# A nanobody against a Marfavirus NifU domain protein

The target is a NIF system FeS cluster assembly NifU N-terminal domain-containing protein from Marfavirus, possibly just one domain of it. Its site combines an exposed strand edge with a neighbouring helical face. All structures and binding effects here are computed, and no binder has been made or tested.

Target sequence: MKTVEIQRHIIAHVQVEVSNGYTQDLMIEVRGSTIFFRSRGKCTECNTMAAKAHAGKAINAAVALIPEMCDYERNEIGRLVLGLI

Starting nanobody: QVQLVESGGGLVQAGGSLRLSCAVSGRTSSVYAVGWFRQAPGKEREFVATILWSRSISLYADSVKGRFTISRDTAKNMVFLQMNSLKIEDTALYYCAVNTDEGIIAPIEEDQYNYWGQGTQVTVSS

This is the structural model for those sequences.
Amino acid sequence: MKTVEIQRHIIAHVQVEVSNGYTQDLMIEVRGSTIFFRSRGKCTECNTMAAKAHAGKAINAAVALIPEMCDYERNEIGRLVLGLI
Amino acid sequence: QVQLVESGGGLVQAGGSLRLSCAVSGRTSSVYAVGWFRQAPGKEREFVATILWSRSISLYADSVKGRFTISRDTAKNMVFLQMNSLKIEDTALYYCAVNTDEGIIAPIEEDQYNYWGQGTQVTVSS
Repeated sequence: MKTVEIQRHIIAHVQVEVSNGYTQDLMIEVRGSTIFFRSRGKCTECNTMAAKAHAGKAINAAVALIPEMCDYERNEIGRLVLGLI
Repeated sequence: QVQLVESGGGLVQAGGSLRLSCAVSGRTSSVYAVGWFRQAPGKEREFVATILWSRSISLYADSVKGRFTISRDTAKNMVFLQMNSLKIEDTALYYCAVNTDEGIIAPIEEDQYNYWGQGTQVTVSS
């Protein structure tokens, strides 16, 4: 069954809580074997297989865009990415 | 028991807009996510969008990226799907559905949804 690849093209829009109670928008897009992270006009990425092996790879890519992200949101981003892939 | 009632479907020209509504009632404290799925004639039902009930997280199928927006009014237990730039291929029966299992972090599969509405028809003409 090849319909899985179509369903793996999901876009998540997240309002991420930062350390002082404000939010920042983050977009996560899974395309093929690459996960794209976008915020504030900048983009980072990580490989899906790398993220499956170590969720910290995805977390680091997101933190590079929003370094003020609180610890709770960092963990939630990791969990969300693993659910998308 | 959770009960779902969709509304807002209809006939619209390509390039137009529609706003679908889903009223959620019953045991709403068990709701984790509310999503929209659609089924075109002769096709399997497919994921469109979902919103996590207690979080500011929304998920979208790539086919609706940038055109559809899911939102909620928690005070009224309502979920909305704003559909812009409609295409003929968006023609389908649109279903609202509820996932009650918070262990499913990204509920994008129809078998992860426990309660379903009856559907509202959206027809996009050229």

Numbering is sequential along each chain, not by an antibody scheme. The nanobody's CDR2 loop and adjoining framework pair backbone to backbone with the target strand running from His9 to Gln15, while CDR3 lies against the helical face and target Ile10.

Each candidate is made from the template, the best design so far, and compared with it. All substitutions are in the binder, and they carry forward only when their candidate becomes the template.

## The CDR3 contacts and the CDR2 strand

In CDR3, Ile105 rests on target Arg79 and Leu80, and Ile108 on target Ile10. What does p.Ile105Leu + p.Ile108Leu do?

Result: Predicted affinity increases, and this candidate becomes the template. Leu105 keeps the same partners, while Leu108 adds target Arg8. Branching farther from the backbone may improve the fit at either position.

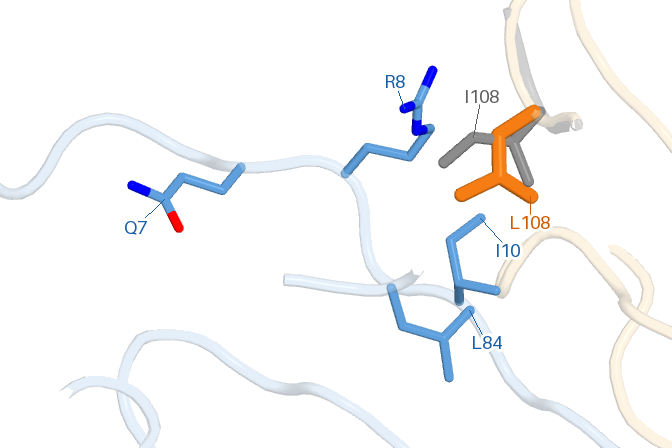
p.Ile108Leu near target Arg8 and Ile10, with the old side chain gray, the new one orange and target residues blue. In every panel, a dashed line is a polar contact in that particular model; the text counts only contacts that most of the models share.

Ile57 in CDR2 lies against target Val14 and Leu80, and Leu108 against target Arg8 and Ile10. How does p.Ile57Phe + p.Leu108Ile fare?

Result: It ranks far worse, with no reliable binding arrangement. Since the starting design accommodates Ile108, suspicion falls on the fit of the rigid Phe57 ring, though its effect is not isolated.

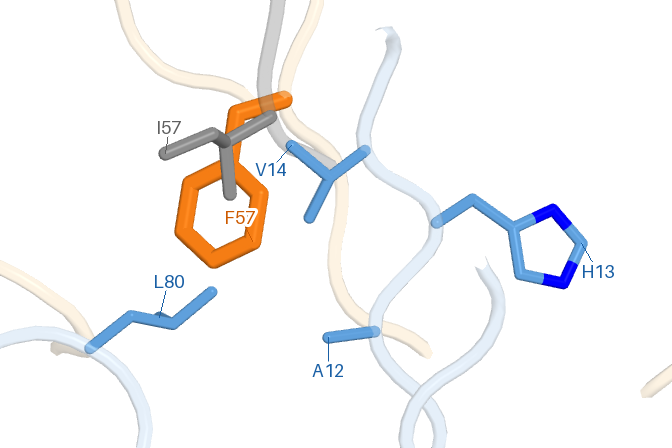
p.Ile57Phe beside target Val14 and Leu80.

In CDR2, Ser58 shares a backbone hydrogen bond with target His13, and Leu59 covers target Ala12. What follows from p.Ser58Glu + p.Leu59His?

Result: This is a much poorer predicted binder, and its placement is uncertain. Polar histidine may suit the nonpolar surface at Ala12 badly, but the added charge could also contribute.

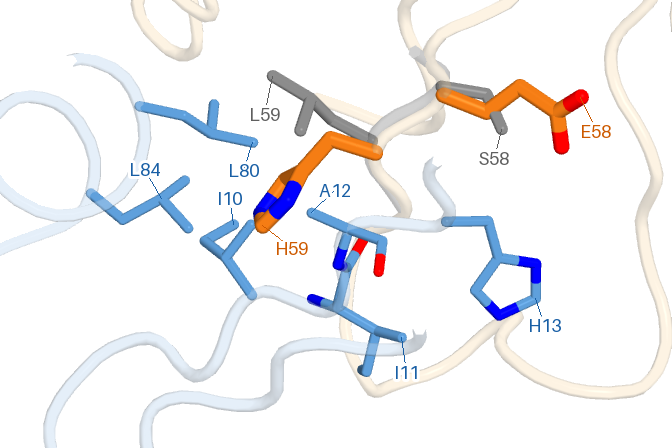
p.Ser58Glu + p.Leu59His overlaid on the template's pose, near target Ala12 and His13.

Ser58 bonds to the backbone of target His13, while Gly103 in CDR3 only grazes target Arg79. What about p.Ser58Met + p.Gly103Asp?

Result: The modelled interaction gets stronger, giving a new template. Met58 keeps the backbone bond and also leans on His13, which binder Tyr60 no longer does. Asp103 remains marginal to Arg79. Methionine's cover over the strand may help, as may the acid near arginine.

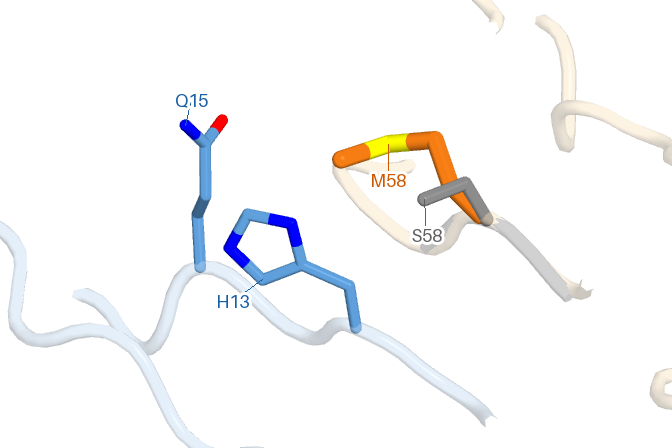
p.Ser58Met beside target His13 and Gln15.

## The nonpolar surface between strand and helix

Leu59 covers target Ala12, and Ala106 in CDR3 sits against target Gly83 and Leu84. How does p.Leu59Thr + p.Ala106Val compare?

Result: Predicted affinity decreases sharply, and no dependable pose emerges. Threonine offers less nonpolar surface, while valine may crowd the helix. Either could be responsible.

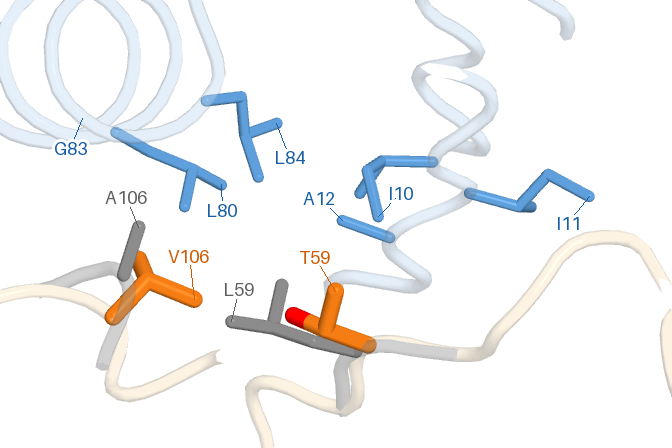
p.Leu59Thr + p.Ala106Val near target Ala12, Gly83 and Leu84.

Leu105 meets target Arg79 and Leu80, next to Ala106 on target Gly83 and Leu84. What happens with p.Leu105Ala + p.Ala106Phe?

Result: The candidate is expected to be a weaker binder. Ala105 hardly reaches Arg79, and Phe106 lies on Arg79 and Leu80 instead of alanine's partners. The ring seems to replace the lost leucine only in part.

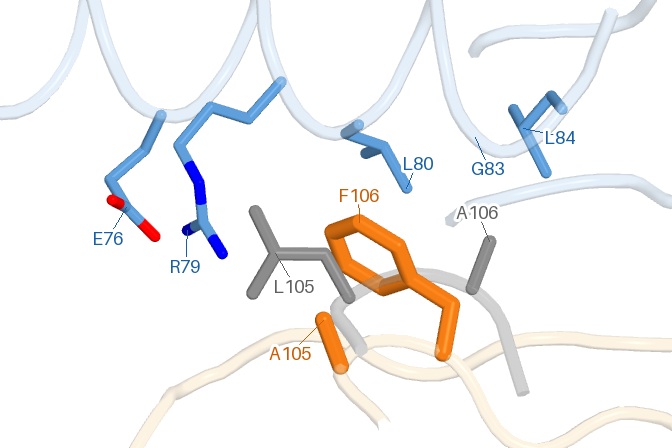
p.Leu105Ala + p.Ala106Phe along target Arg79, Leu80, Gly83 and Leu84.

Leu108 nestles against target Arg8 and Ile10. What is the effect of p.Leu108Tyr alone?

Result: The modelled interaction gets much weaker, without a settled pose. A broad, rigid ring with a polar tip probably fits this spot less well than a compact aliphatic group.

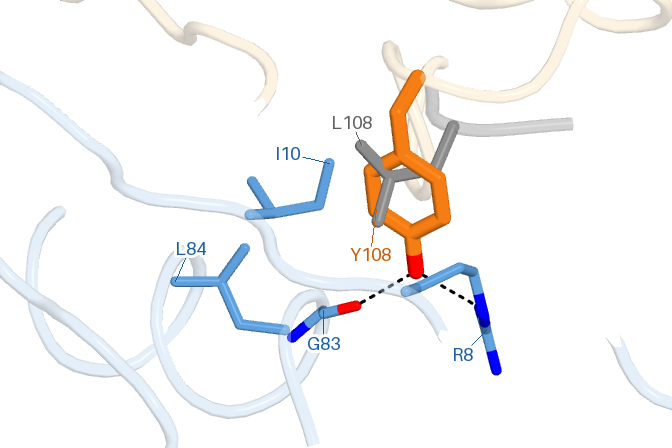
p.Leu108Tyr near target Arg8, Ile10 and Leu84.

Leu59 lies over target Ala12. Where does p.Leu59Gln rank?

Result: It ranks far worse and cannot be placed with confidence. Glutamine is close to leucine in size, so the likely cost is burying a polar amide against a nonpolar surface.

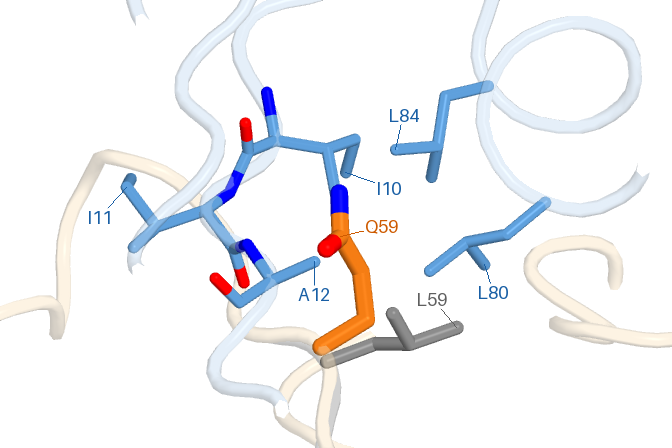
p.Leu59Gln overlaid on the template's pose, near target Ile10, Ala12 and Leu80.

## CDR2 and the helical face

Neither Leu52 in CDR2 nor Asn114 in CDR3 touches the target consistently. What does p.Leu52Tyr + p.Asn114Asp do?

Result: This is a better predicted binder and the next template. Tyr52 just brushes target Leu80, and Asp114 makes no lasting contact. Elsewhere, binder Arg55 regains a salt bridge to target Glu73 seen in the starting design, and Leu105 reaches target Gly83. The substitutions' own contacts explain little, so the effect may be indirect.

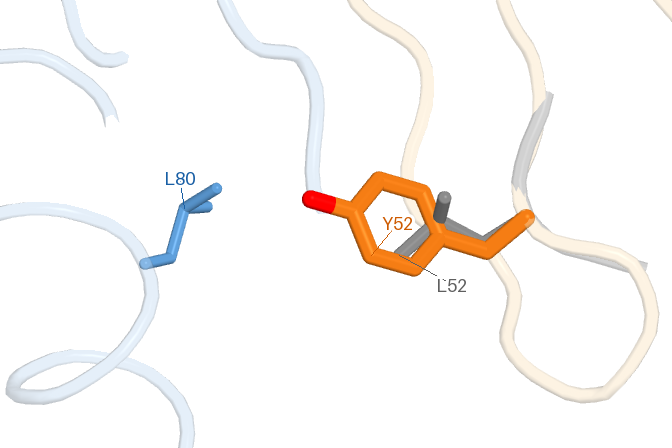
p.Leu52Tyr near target Leu80.

Arg55 in CDR2 forms salt bridges with target Glu73 and Glu76 and leans on the latter, while Asn99 in CDR3 has no regular target partner. How does p.Arg55Leu + p.Asn99Ser fare?

Result: Predicted affinity increases, and both substitutions join the template. Leu55 trades the salt bridges for contact with target Tyr72, and Ser99 stays out of contact. Binder Glu102 gains a backbone hydrogen bond to target Arg79, Leu105 adds target Leu82, and Ser56 loses a hydrogen bond to target Gln15. Exposed salt bridges compete with water and may be worth less than nonpolar contact, though Ser99 could also reshape CDR3.

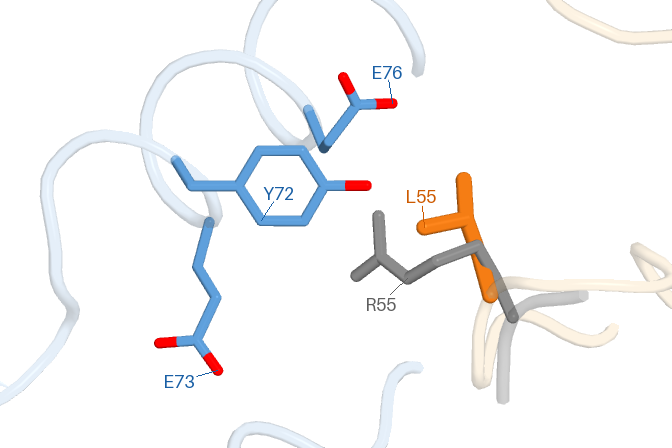
p.Arg55Leu beside target Tyr72, Glu73 and Glu76.

Ile57 touches target Val14 and Leu80, and Leu108 touches target Arg8 and Ile10. What comes of p.Ile57Trp + p.Leu108Arg?

Result: A much weaker binder is expected. Trp57 adds target Glu76. Arg108 leaves Arg8, contacts Ile10 and Leu84, and hydrogen-bonds to the backbone of target Gly83 and Leu84. Binder Leu59 and Ala106 also gain contacts, but Leu55 loses target Tyr72, Met58 loses contact with target Gln15, and the Glu102 bond disappears. The larger side chains may disturb the surrounding fit.

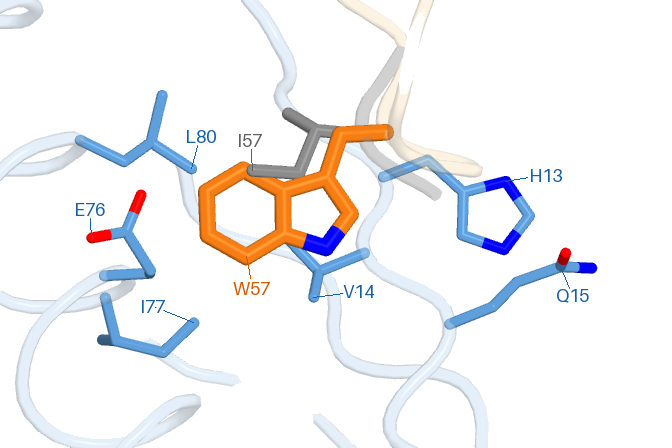
p.Ile57Trp among target Val14, Glu76 and Leu80.

## The strand edge and its neighbouring helix

Leu59 still rests on target Ala12. How does p.Leu59Glu compare?

Result: Predicted affinity decreases steeply, with no trustworthy pose. Stripping water from a carboxylate is probably costly here, consistent with the other polar replacements at this position.

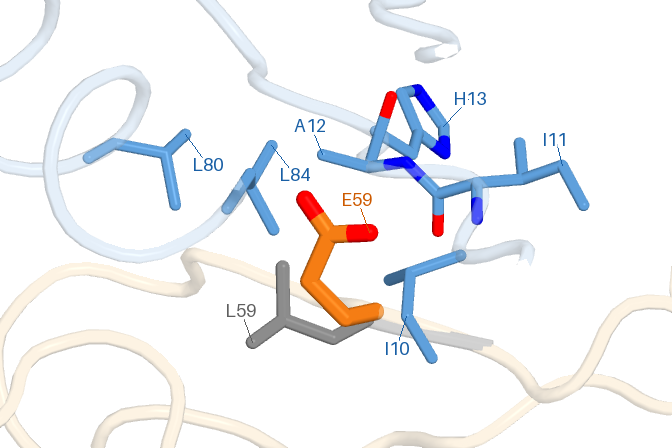
p.Leu59Glu overlaid on the template's pose, near target Ile10, Ala12 and Leu80.

Met58 bonds to the backbone of target His13 and lies across His13 and Gln15, while Ala106 meets target Gly83. What follows from p.Met58Ser + p.Ala106Gly?

Result: The candidate ranks far worse, and the binder shifts. Ser58 now pairs with the Gln15 backbone, Ser56 moves from target Gln15 to Glu17, and Gly106 bonds to the backbone of target Arg79. Binder Tyr32 and Tyr52 reach target Glu76, but Phe47 leaves target Ile10 and Leu55 leaves target Tyr72. Trimming both side chains may let the strand pairing slip, although the starting design holds its register with Ser58.

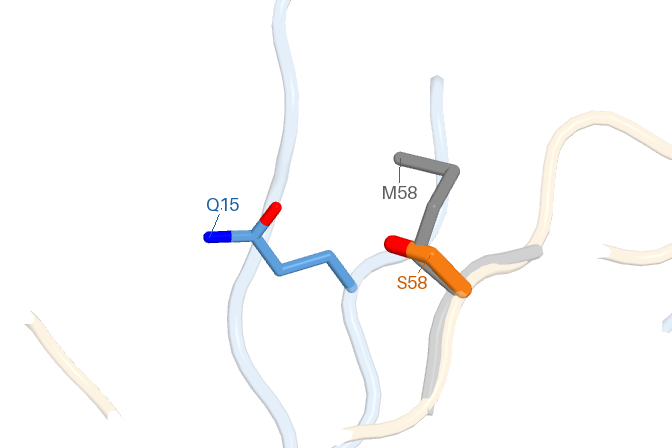
p.Met58Ser near target Gln15, with the template overlaid on the candidate's pose.

Leu105 spans target Arg79, Leu82 and Gly83. What does p.Leu105Ile do by itself?

Result: The modelled interaction gets weaker. Ile105 keeps Arg79 and Gly83 but misses Leu82, and binder Leu55 loses target Tyr72. These side chains are isomers, so leucine's advantage probably comes from shape.

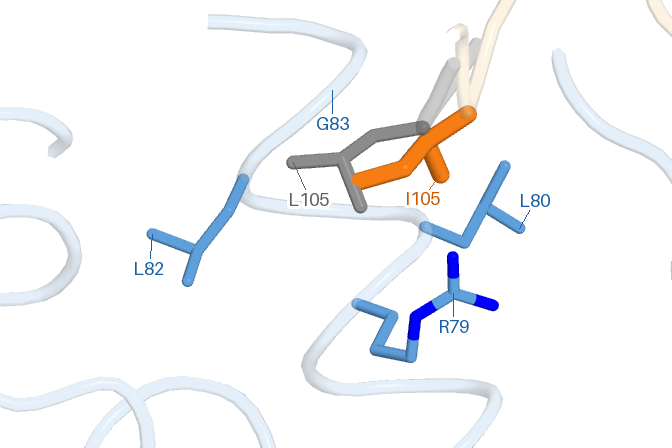
p.Leu105Ile against target Arg79, Leu82 and Gly83.

Leu55 lies against target Tyr72. What is the effect of p.Leu55Met?

Result: It is expected to be a stronger binder and becomes the template. Met55 contacts target Tyr72, Glu73 and Glu76. Binder Tyr32 gains a hydrogen bond to target Arg79, Ser56 recovers its bond to target Gln15, and Leu59 reaches target Leu80. The flexible, unbranched chain seems to combine some of arginine's reach with leucine's nonpolar character.

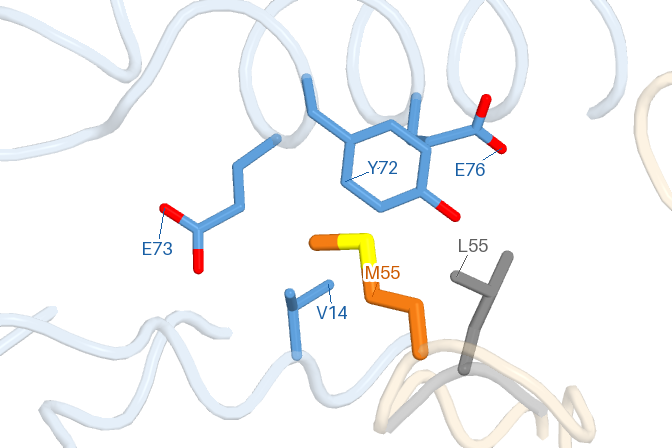
p.Leu55Met beside target Tyr72, Glu73 and Glu76.

Ser56 in CDR2 touches target Gln15, with a backbone pairing and a further hydrogen bond. Met58 pairs with target His13 and covers His13 and Gln15. How does p.Ser56Thr + p.Met58Tyr fare?

Result: This is a far poorer predicted binder. Thr56 loses the further hydrogen bond but retains the rest, and Tyr58 keeps all of methionine's partners. So small a change in contacts does not fully explain the drop, and neither substitution is tested alone.

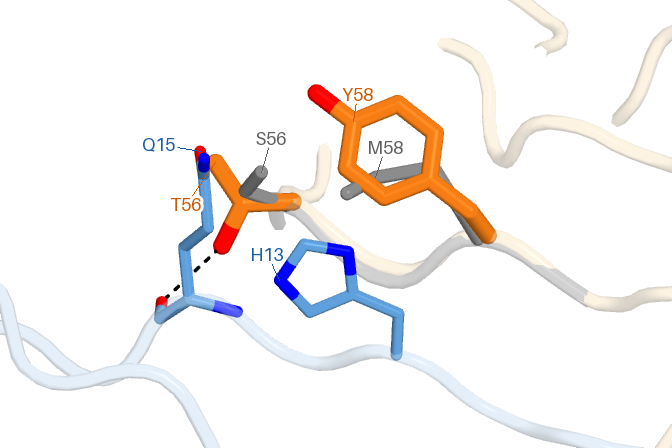
p.Ser56Thr + p.Met58Tyr beside target His13 and Gln15.

## The whole interface

The best design overall is the p.Leu55Met candidate, which ranks far better than the start and has a confidently predicted interface. Relative to the start, it carries p.Leu52Tyr + p.Arg55Met + p.Ser58Met + p.Asn99Ser + p.Gly103Asp + p.Ile105Leu + p.Ile108Leu + p.Asn114Asp.

Final nanobody: QVQLVESGGGLVQAGGSLRLSCAVSGRTSSVYAVGWFRQAPGKEREFVATIYWSMSIMLYADSVKGRFTISRDTAKNMVFLQMNSLKIEDTALYYCAVSTDEDILAPLEEDQYDYWGQGTQVTVSS

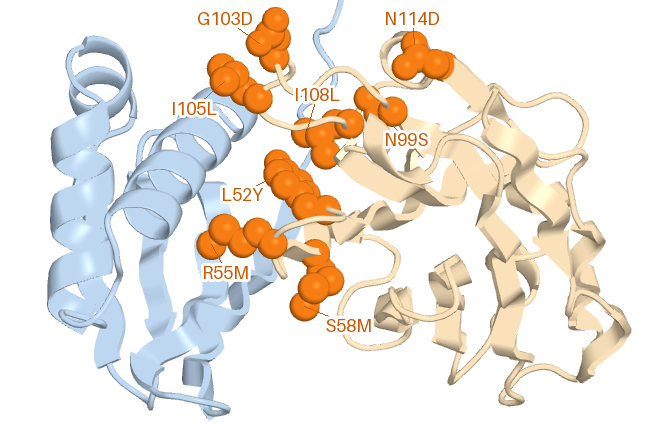
The final complex, with the target pale blue, the binder pale orange and side chains that differ from the start as orange spheres.

The predictions favor a binder that pairs with the target's strand edge through the backbones of positions 56, 58, 60 and 62, and covers the adjacent surface with well-fitted nonpolar side chains. Single substitutions give the clearest support: Leu59 over target Ala12 and Leu80, Leu108 at target Arg8 and Ile10, Leu105 along target Arg79, Leu82 and Gly83, and flexible Met55 across target Tyr72, Glu73 and Glu76.

Paired substitutions more tentatively favor small Ser56 at target Gln15, aliphatic Ile57 at Val14, Met58 over His13, and Ala106 at Gly83. Around this core, binder Phe47 covers target Ile10, Tyr32 and Glu102 hydrogen-bond to target Arg79, and Lys65 and Glu109 form salt bridges with target Glu29 and Arg8, respectively.

The predictions argue against polar or charged side chains at binder position 59, tyrosine at 108 and isoleucine at 105. Less certainly, they disfavor aromatic rings at 57 and 58, arginine at 108, and anything larger or smaller than alanine at 106.